# Side-chain edits in a minibinder for an STY0301 family protein

Target, an STY0301 family protein from the Telluria group: MKAALLAIILASGAVQAEVIDCPAKNSGARLIGAGMFEGDGKQYELMGEPKMVRGGHDVRFGFSGGEVRWIACWYEPTTARWYRVSASARHCILKQRTVESRQVTASVQCK

Starting binder, 63 residues: QSAYRRVPNLHKKALEVLAKAMEEGLTPEEAKRELEREAEGMEPEVRAFFLFVAGSFLSALFV

The two are predicted to dock like this:
């Protein structure tokens, strides 16, 4: 029993994903979207592979590594909050949803 | 192997157009036409992505 439980725990811990959730509010402004960016100056937006889903969209990204990358969380009317993506990230999925009353949620999961 | 493309800051561009449209009291249909005008001259693939981003903002910002 104890040995089997330890083996299960060790196997299940092989891969860890980084999750970045955009806060719903920024100084009273509400979240309206998110995107991925690249460069020390955040000068390049990344065009990934978008897919429409019920209630929103997903955007998939695959990286070969080496670049500085960011998540931008966009708030009314034109403000961004920036979050650094781990330099080890190679695959990311941005999930954006609009829920009742036009509330937006956005998260990015990278591994 | 990367699966992305570098583009200008399309999120910011879309928000600038929409913020101006809201300030001017445009309808959602008029705001959509302004977004389409802004997308003129973009490469077809970039334009499609810009309008995708802008559409998600439009639905979040307009009733």
């Amino acid at each position: 029993m104890k040995a089997a439980l330890l083996a299960i725990i060790l196997a299940s811990g092989a891969v860890q994903a980084e999750v970045i959730d955009c806060p719903a509010k920024n100084s009273g402004a509400r979240l309206i979207g998110a995107g991925m960016f690249e460069g020390d100056g955040k000068q390049y937006e990344l065009m990934g592979e978008p897919k429409m889903v019920r209630g929103g969209h997903d955007v998939r990204f695959g990286f070969s590594g080496g670049e500085v990358r960011w998540i931008a969380c966009w708030y009314e009317p034109t403000t961004a909050r920036w979050y650094r993506v781990s330099a080890s990230a190679r695959h990311c999925i941005l999930k954006q949803r609009t829920v009742e009353s036009r509330q937006v949620t956005a998260s990015v999961q990278c591994k | 192997q990367s699966a992305y493309r570098r583009v200008p800051n399309l999120h910011k561009k879309a928000l600038e157009v929409l913020a101006k449209a809201m300030e001017e009291g445009l309808t959602p249909e008029e705001a959509k036409r302004e977004l389409e005008r802004e997308a003129e001259g973009m490469e077809p693939e970039v334009r499609a992505f810009f309008l995708f981003v802008a559409g998600s903002f439009l639905s979040a910002l307009f009733v």

The site lay mainly on the target's β-strands. A short binder strand paired with the backbone of target Glu45 and Met47, while the binder's first and third helices met a surface including Ile32, Pro50 and Trp74. All structures and outcomes here came from computational prediction, not from measurement.

## Trial 1

The starting design was the first incumbent, and its Lys12 rested against target Trp74. Changing lysine 12 to arginine made no appreciable difference to the score. Arginine kept the contact, probably because either long, cationic side chain can lie along an indole ring.

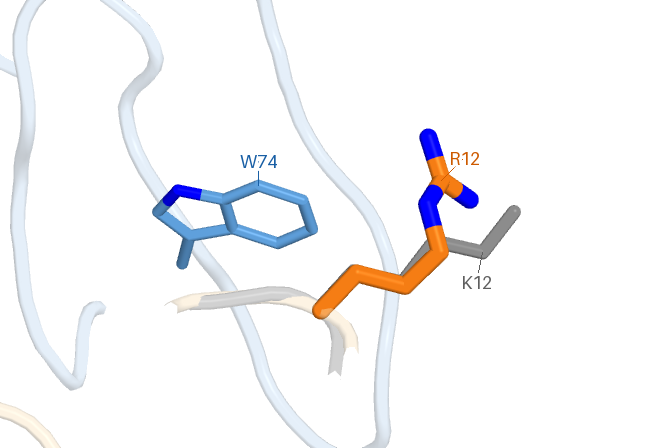
Lysine 12 to arginine beside target Trp74, with the old side chain gray, the new one orange and target residues blue. The close-ups each come from a single predicted structure, whose polar contacts are dashed; a bond that most other predictions lack is treated as absent in the text.

## Trial 2

Binder Asn9, in the loop before the first helix, touched target Phe37 and Trp74. Asparagine 9 to leucine was predicted to destabilize the complex. Leucine retained only Phe37, and binder Lys12 also left Trp74. The small polar residue may have suited this turn better, despite its aromatic neighbors.

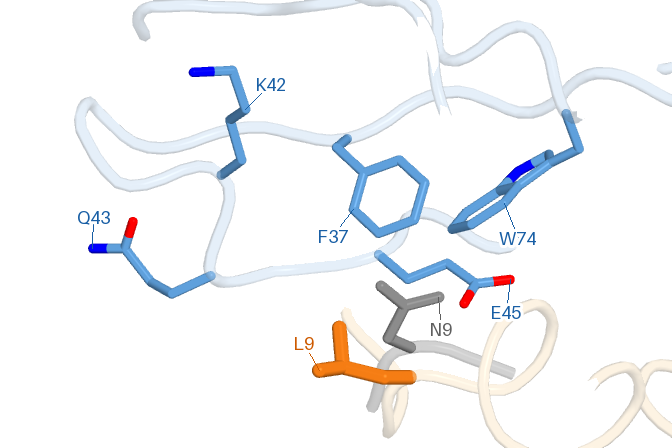
Asparagine 9 to leucine, with target Phe37, Glu45 and Trp74.

## Trial 3

Leucine 10 to alanine was paired with serine 56 to glutamate. Binder Leu10 made a backbone hydrogen bond to target Glu45, and Ser56, in the third helix, grazed target His57 and Gln96.

The pair was inferior by the score. Ala10 kept the backbone bond and Glu56 leaned on His57. Lost nonpolar bulk or a poorly accommodated charge could have been responsible.

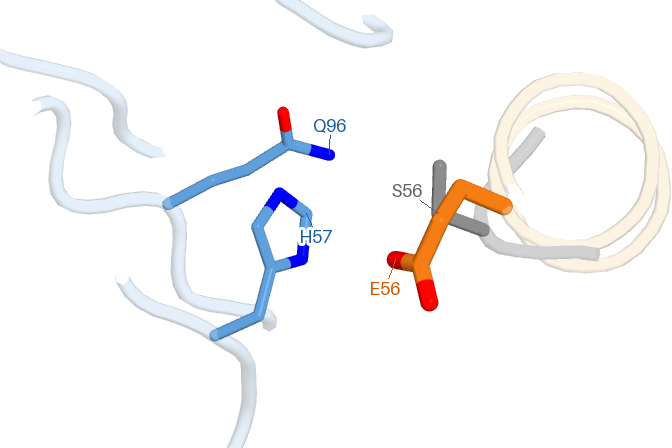
Serine 56 to glutamate, with target His57 and Gln96.

## Trial 4

In the third helix, binder Phe57 lay against target Ile32 and Trp74, while Phe62 brushed target Arg102. Phenylalanine 57 to tyrosine, with phenylalanine 62 to glutamate, produced a large predicted loss.

Tyr57 added target Gly33, but binder Asn9 and Lys12 left Trp74, and Leu61 left Ile32. Glu62 formed no salt bridge with Arg102. The hydroxyl may have disturbed a nonpolar patch, although neither edit was tested alone.

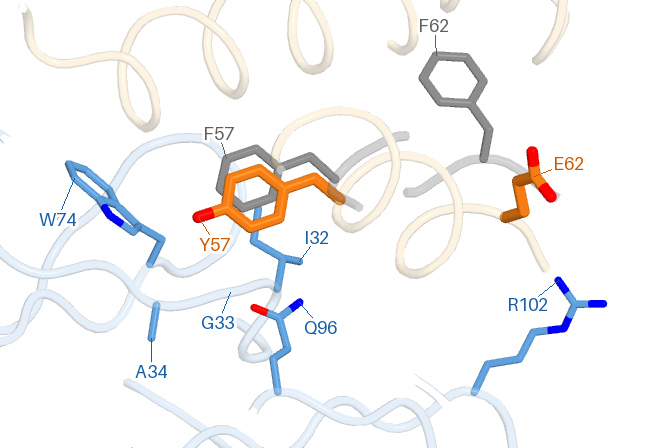
Phenylalanine 57 to tyrosine and phenylalanine 62 to glutamate, with target Ile32, Gly33, Trp74 and Arg102.

## Trial 5

Valine 46 to isoleucine enlarged a third-helix residue that only skimmed target Met47. The design scored about level with the incumbent. The contact stayed marginal, so the extra carbon apparently found little to cover.

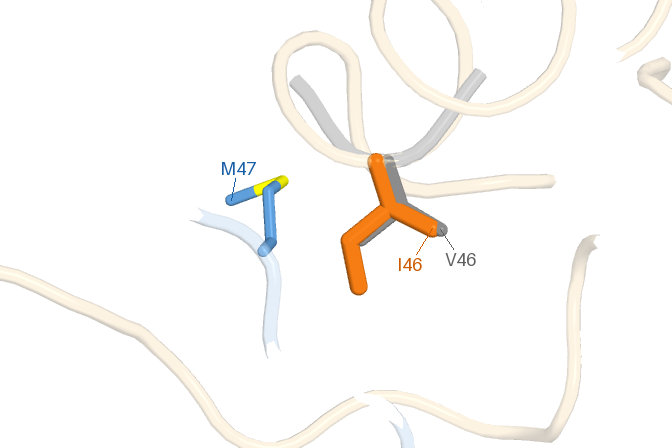
Valine 46 to isoleucine, near target Met47.

## Trial 6

Leucine 10 to alanine returned, now with lysine 12 to valine. These first-helix residues met target Glu45 and Trp74, respectively. Together the edits were predicted to destabilize the complex greatly.

Both contacts survived, but binder Asn9 lost target Phe37 and Trp74, and binder Arg6 lost its salt bridge to target Glu67. Trimming leucine and introducing valine, a poor helix former, may have shifted this segment.

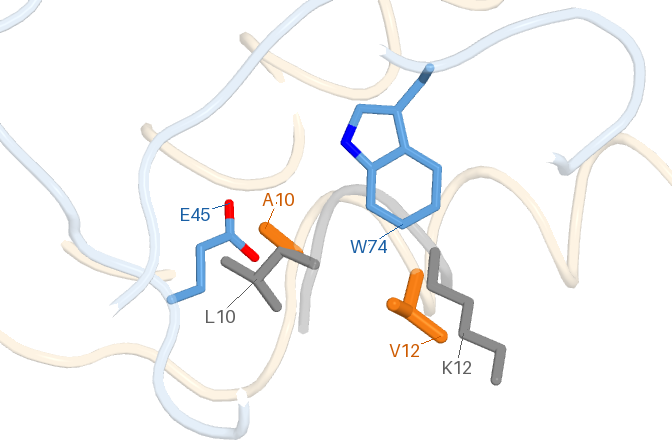
Leucine 10 to alanine and lysine 12 to valine, with target Glu45 and Trp74.

## Trial 7

Binder Phe49, in the third helix, rested on target Met47. Phenylalanine 49 to tyrosine gave a predicted gain, and this design became the incumbent.

The ring kept Met47 and reached target Gly48 and Pro50, and the side chain hydrogen-bonded to the Gly48 backbone. Tyrosine probably suited a spot where nonpolar surface adjoined exposed backbone. The gain came even though binder Ser2 and Ala3 lost their hydrogen bonds to target Ser64 and Gly62.

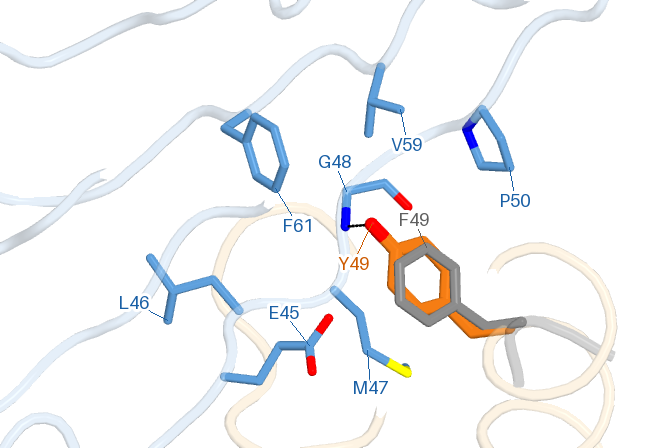
Phenylalanine 49 to tyrosine, with target Met47, Gly48 and Pro50.

## Trial 8

Tyrosine 49 to aspartate accompanied leucine 61 to isoleucine. Binder Tyr49 spanned target Met47, Gly48 and Pro50, while Leu61 touched target Ile32 and Glu76. The result was inferior to the incumbent by the score.

Asp49 reached only Met47. Ile61 kept Ile32, lost Glu76 and made a backbone hydrogen bond to target Arg102. Replacing a broad ring with a short carboxylate was a plausible cause, though the isoleucine may have contributed.

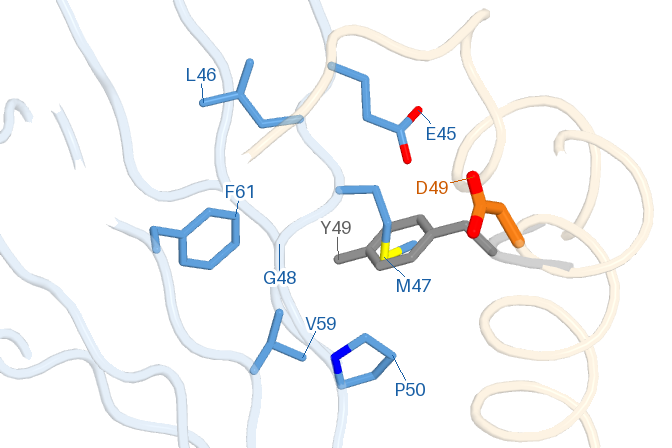
Tyrosine 49 to aspartate, with target Met47, Gly48 and Pro50.

## Trial 9

In the incumbent, Tyr4 of the binder's N-terminal loop lay against target Phe63. Tyrosine 4 to lysine left predicted stability essentially unchanged. Lysine gave up Phe63 and merely grazed target Met47, suggesting that the aromatic contact contributed little.

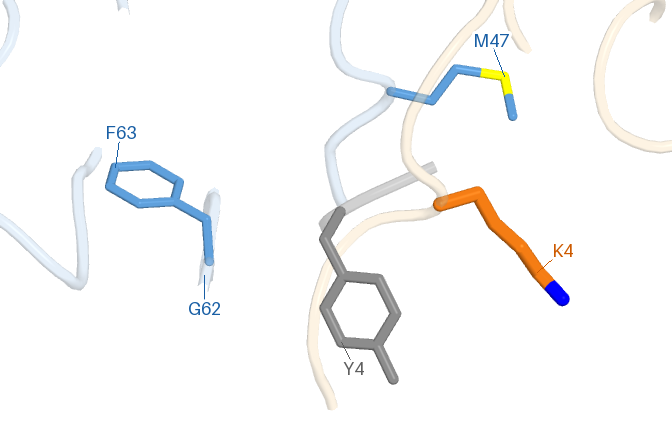
Tyrosine 4 to lysine, with target Met47 and Phe63.

## Trial 10

Binder Ala3 had no consistent target contact in the incumbent. Alanine 3 to leucine brought neither a predicted gain nor a loss. Leucine did reach target Gly62 and Phe63, but contacts from a probably mobile terminus may have been worth little.

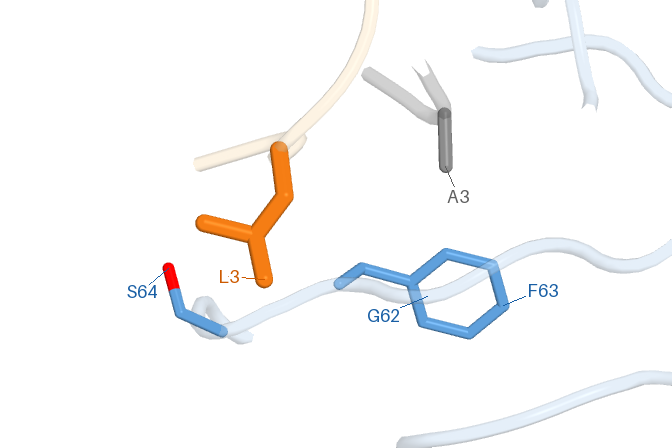
Alanine 3 to leucine, with target Gly62 and Phe63 and the old binder superimposed on the new pose.

## Trial 11

The binder's own Glu45, in the third helix, sat at the fringe of target Met47. With glutamate 45 to valine, the score hardly moved. Valine remained just as peripheral, which may explain why removing the charge mattered so little.

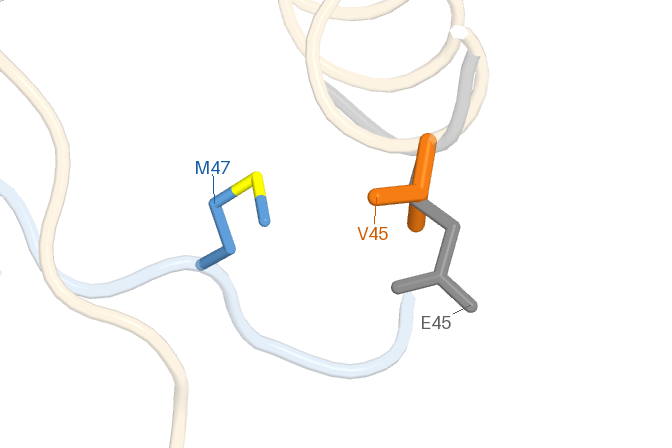
Binder glutamate 45 to valine, near target Met47.

## Trial 12

Alanine 3 to leucine was combined with proline 8 to leucine. Binder Ala3 lacked a regular partner, and Pro8, just after the strand, brushed target Glu45. A large predicted loss followed.

Leu3 bonded to the backbone of target Gly62, and Leu8 stayed marginal. Binder Arg6 lost target Glu67, and Tyr49 lost target Gly48. Since the first edit was neutral alone, suspicion fell on removing proline, whose rigidity may have organized the passage from strand to helix.

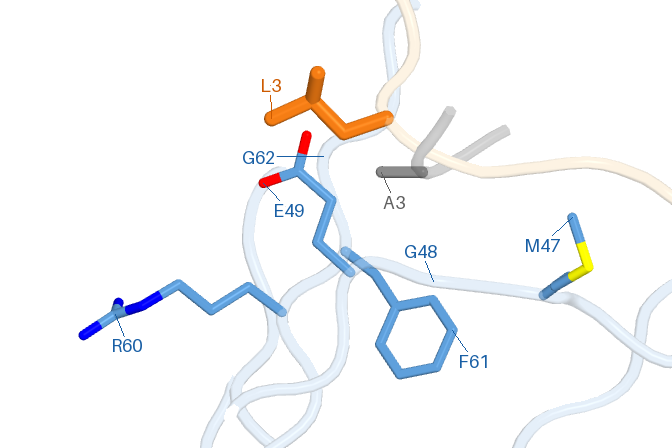
Alanine 3 to leucine, with target Met47, Phe61 and Gly62.

## Trial 13

Valine 7 to alanine was made alongside lysine 12 to arginine. Binder Val7 paired with the backbone of target Glu45 and touched the Glu45 and Met47 side chains, while Lys12 met target Trp74. The score was comparable to the incumbent's.

Ala7 lost its packing against Glu45 but kept Met47 and the backbone bond, and Arg12 kept Trp74. Strand pairing seemed to matter more here than side-chain size.

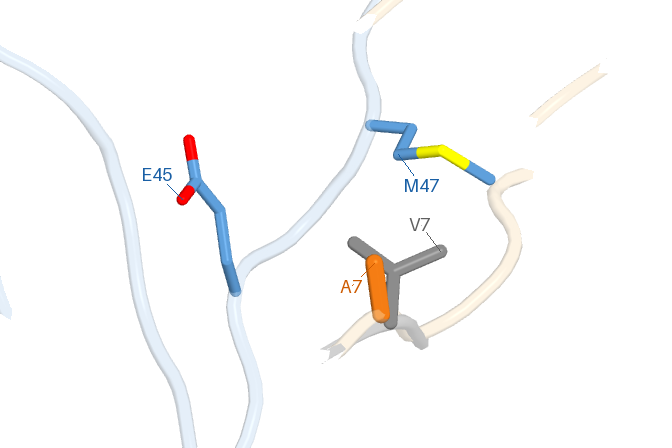
Valine 7 to alanine, with target Glu45 and Met47.

## Trial 14

Tyrosine 4 to leucine replaced the binder ring that lay against target Phe63. No clear change in stability was predicted. Leucine settled against target Leu46 instead, and, like lysine earlier, pointed to a permissive position.

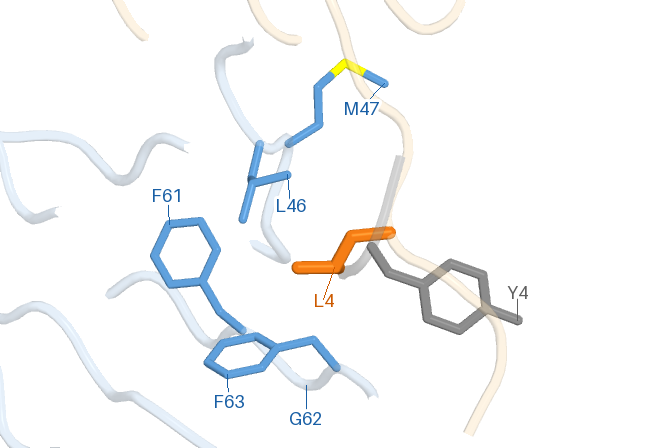
Tyrosine 4 to leucine, with target Leu46 and Phe63.

## Trial 15

Binder Leu10 now lay against target Glu45, besides bonding to it through the backbone. Leucine 10 to glutamate was far inferior by the score. Both contacts persisted, while binder Tyr49 lost target Gly48. Repulsion between neighboring carboxylates was a likely factor. The earlier losses involving alanine also hinted that leucine's bulk was useful.

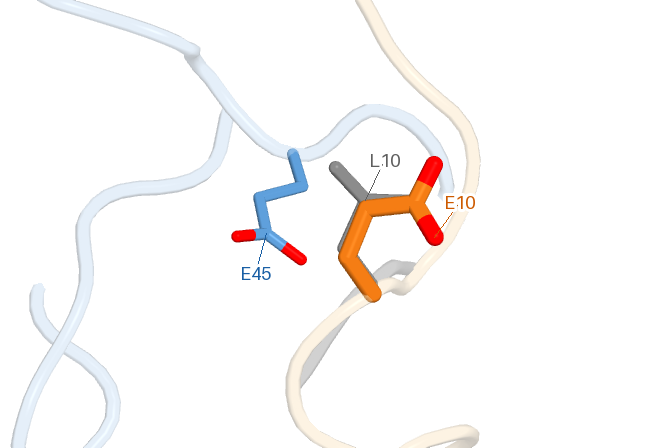
Leucine 10 to glutamate, beside target Glu45.

## Trial 16

Histidine 11 to serine was joined by serine 56 to asparagine. Binder His11 hydrogen-bonded to target Glu45 and the Ala34 backbone and touched Trp74, whereas Ser56 scarcely reached target His57 and Gln96. The pair was predicted to stabilize the complex and became the incumbent.

Ser11 gave up Ala34 but kept the Glu45 bonds and the Trp74 contact. Asn56 lay against His57 and hydrogen-bonded to it. Binder Asn9 and Lys12 left Trp74, so those contacts appeared dispensable. Either a more compact donor at 11 or a neutral amide at 56 could have supplied the gain.

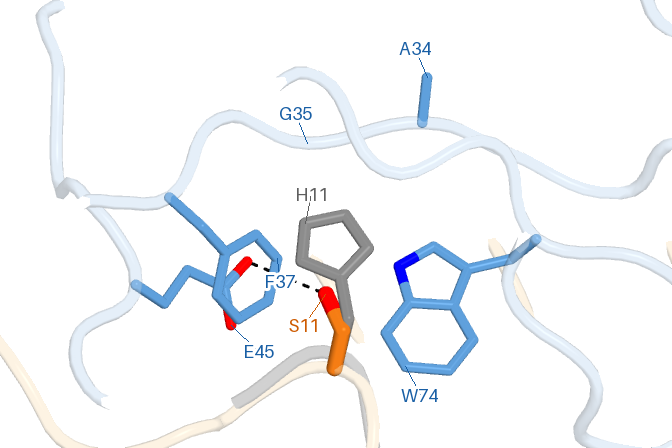
Histidine 11 to serine, with target Ala34, Glu45 and Trp74.

## What the predictions favored

The best design carried phenylalanine 49 to tyrosine, histidine 11 to serine and serine 56 to asparagine. It was far superior to the start by the score, and its interface was predicted with confidence.

Final binder: QSAYRRVPNLSKKALEVLAKAMEEGLTPEEAKRELEREAEGMEPEVRAYFLFVAGNFLSALFV

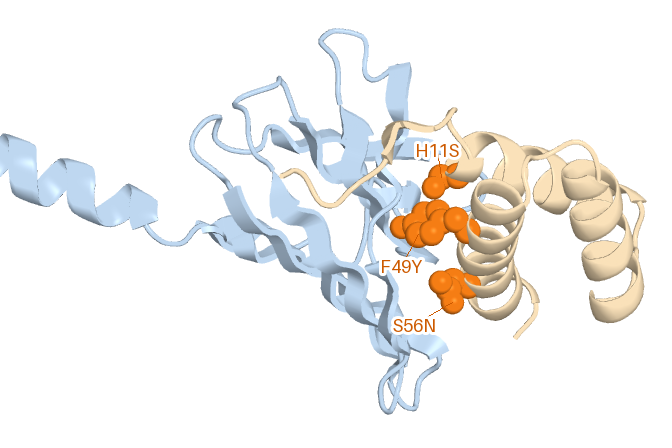
The final complex, with the target pale blue, the binder pale orange and the changed side chains as orange spheres.

The predictions favored a binder strand paired through positions 5 and 7 with target Met47 and Glu45, with binder Arg6 bridging target Glu38 and Glu67. Beyond it they favored proline at 8, asparagine at 9, leucine at 10 and a hydrogen-bond donor at 11 facing target Glu45.

In the third helix, tyrosine was preferred at 49 over target Met47 and Pro50, though its bond to Gly48 was absent from the final model. Asparagine at 56 complemented target His57. Binder Leu15, Phe57 and Leu61 covered target Ile32 and its surroundings, and Phe52, never edited, covered target Pro50 and Met52.

Binder positions 3, 4, 7, 45 and 46 tolerated the substitutions tried, and 12 accepted arginine. The predictions argued against an acid at 10 and leucine at 9 and, less directly, against removing Pro8. Acids at 49, 56 and 62, alanine at 10, valine at 12, tyrosine at 57 and isoleucine at 61 appeared only in losing pairs, so they remained suspect without being individually ruled out.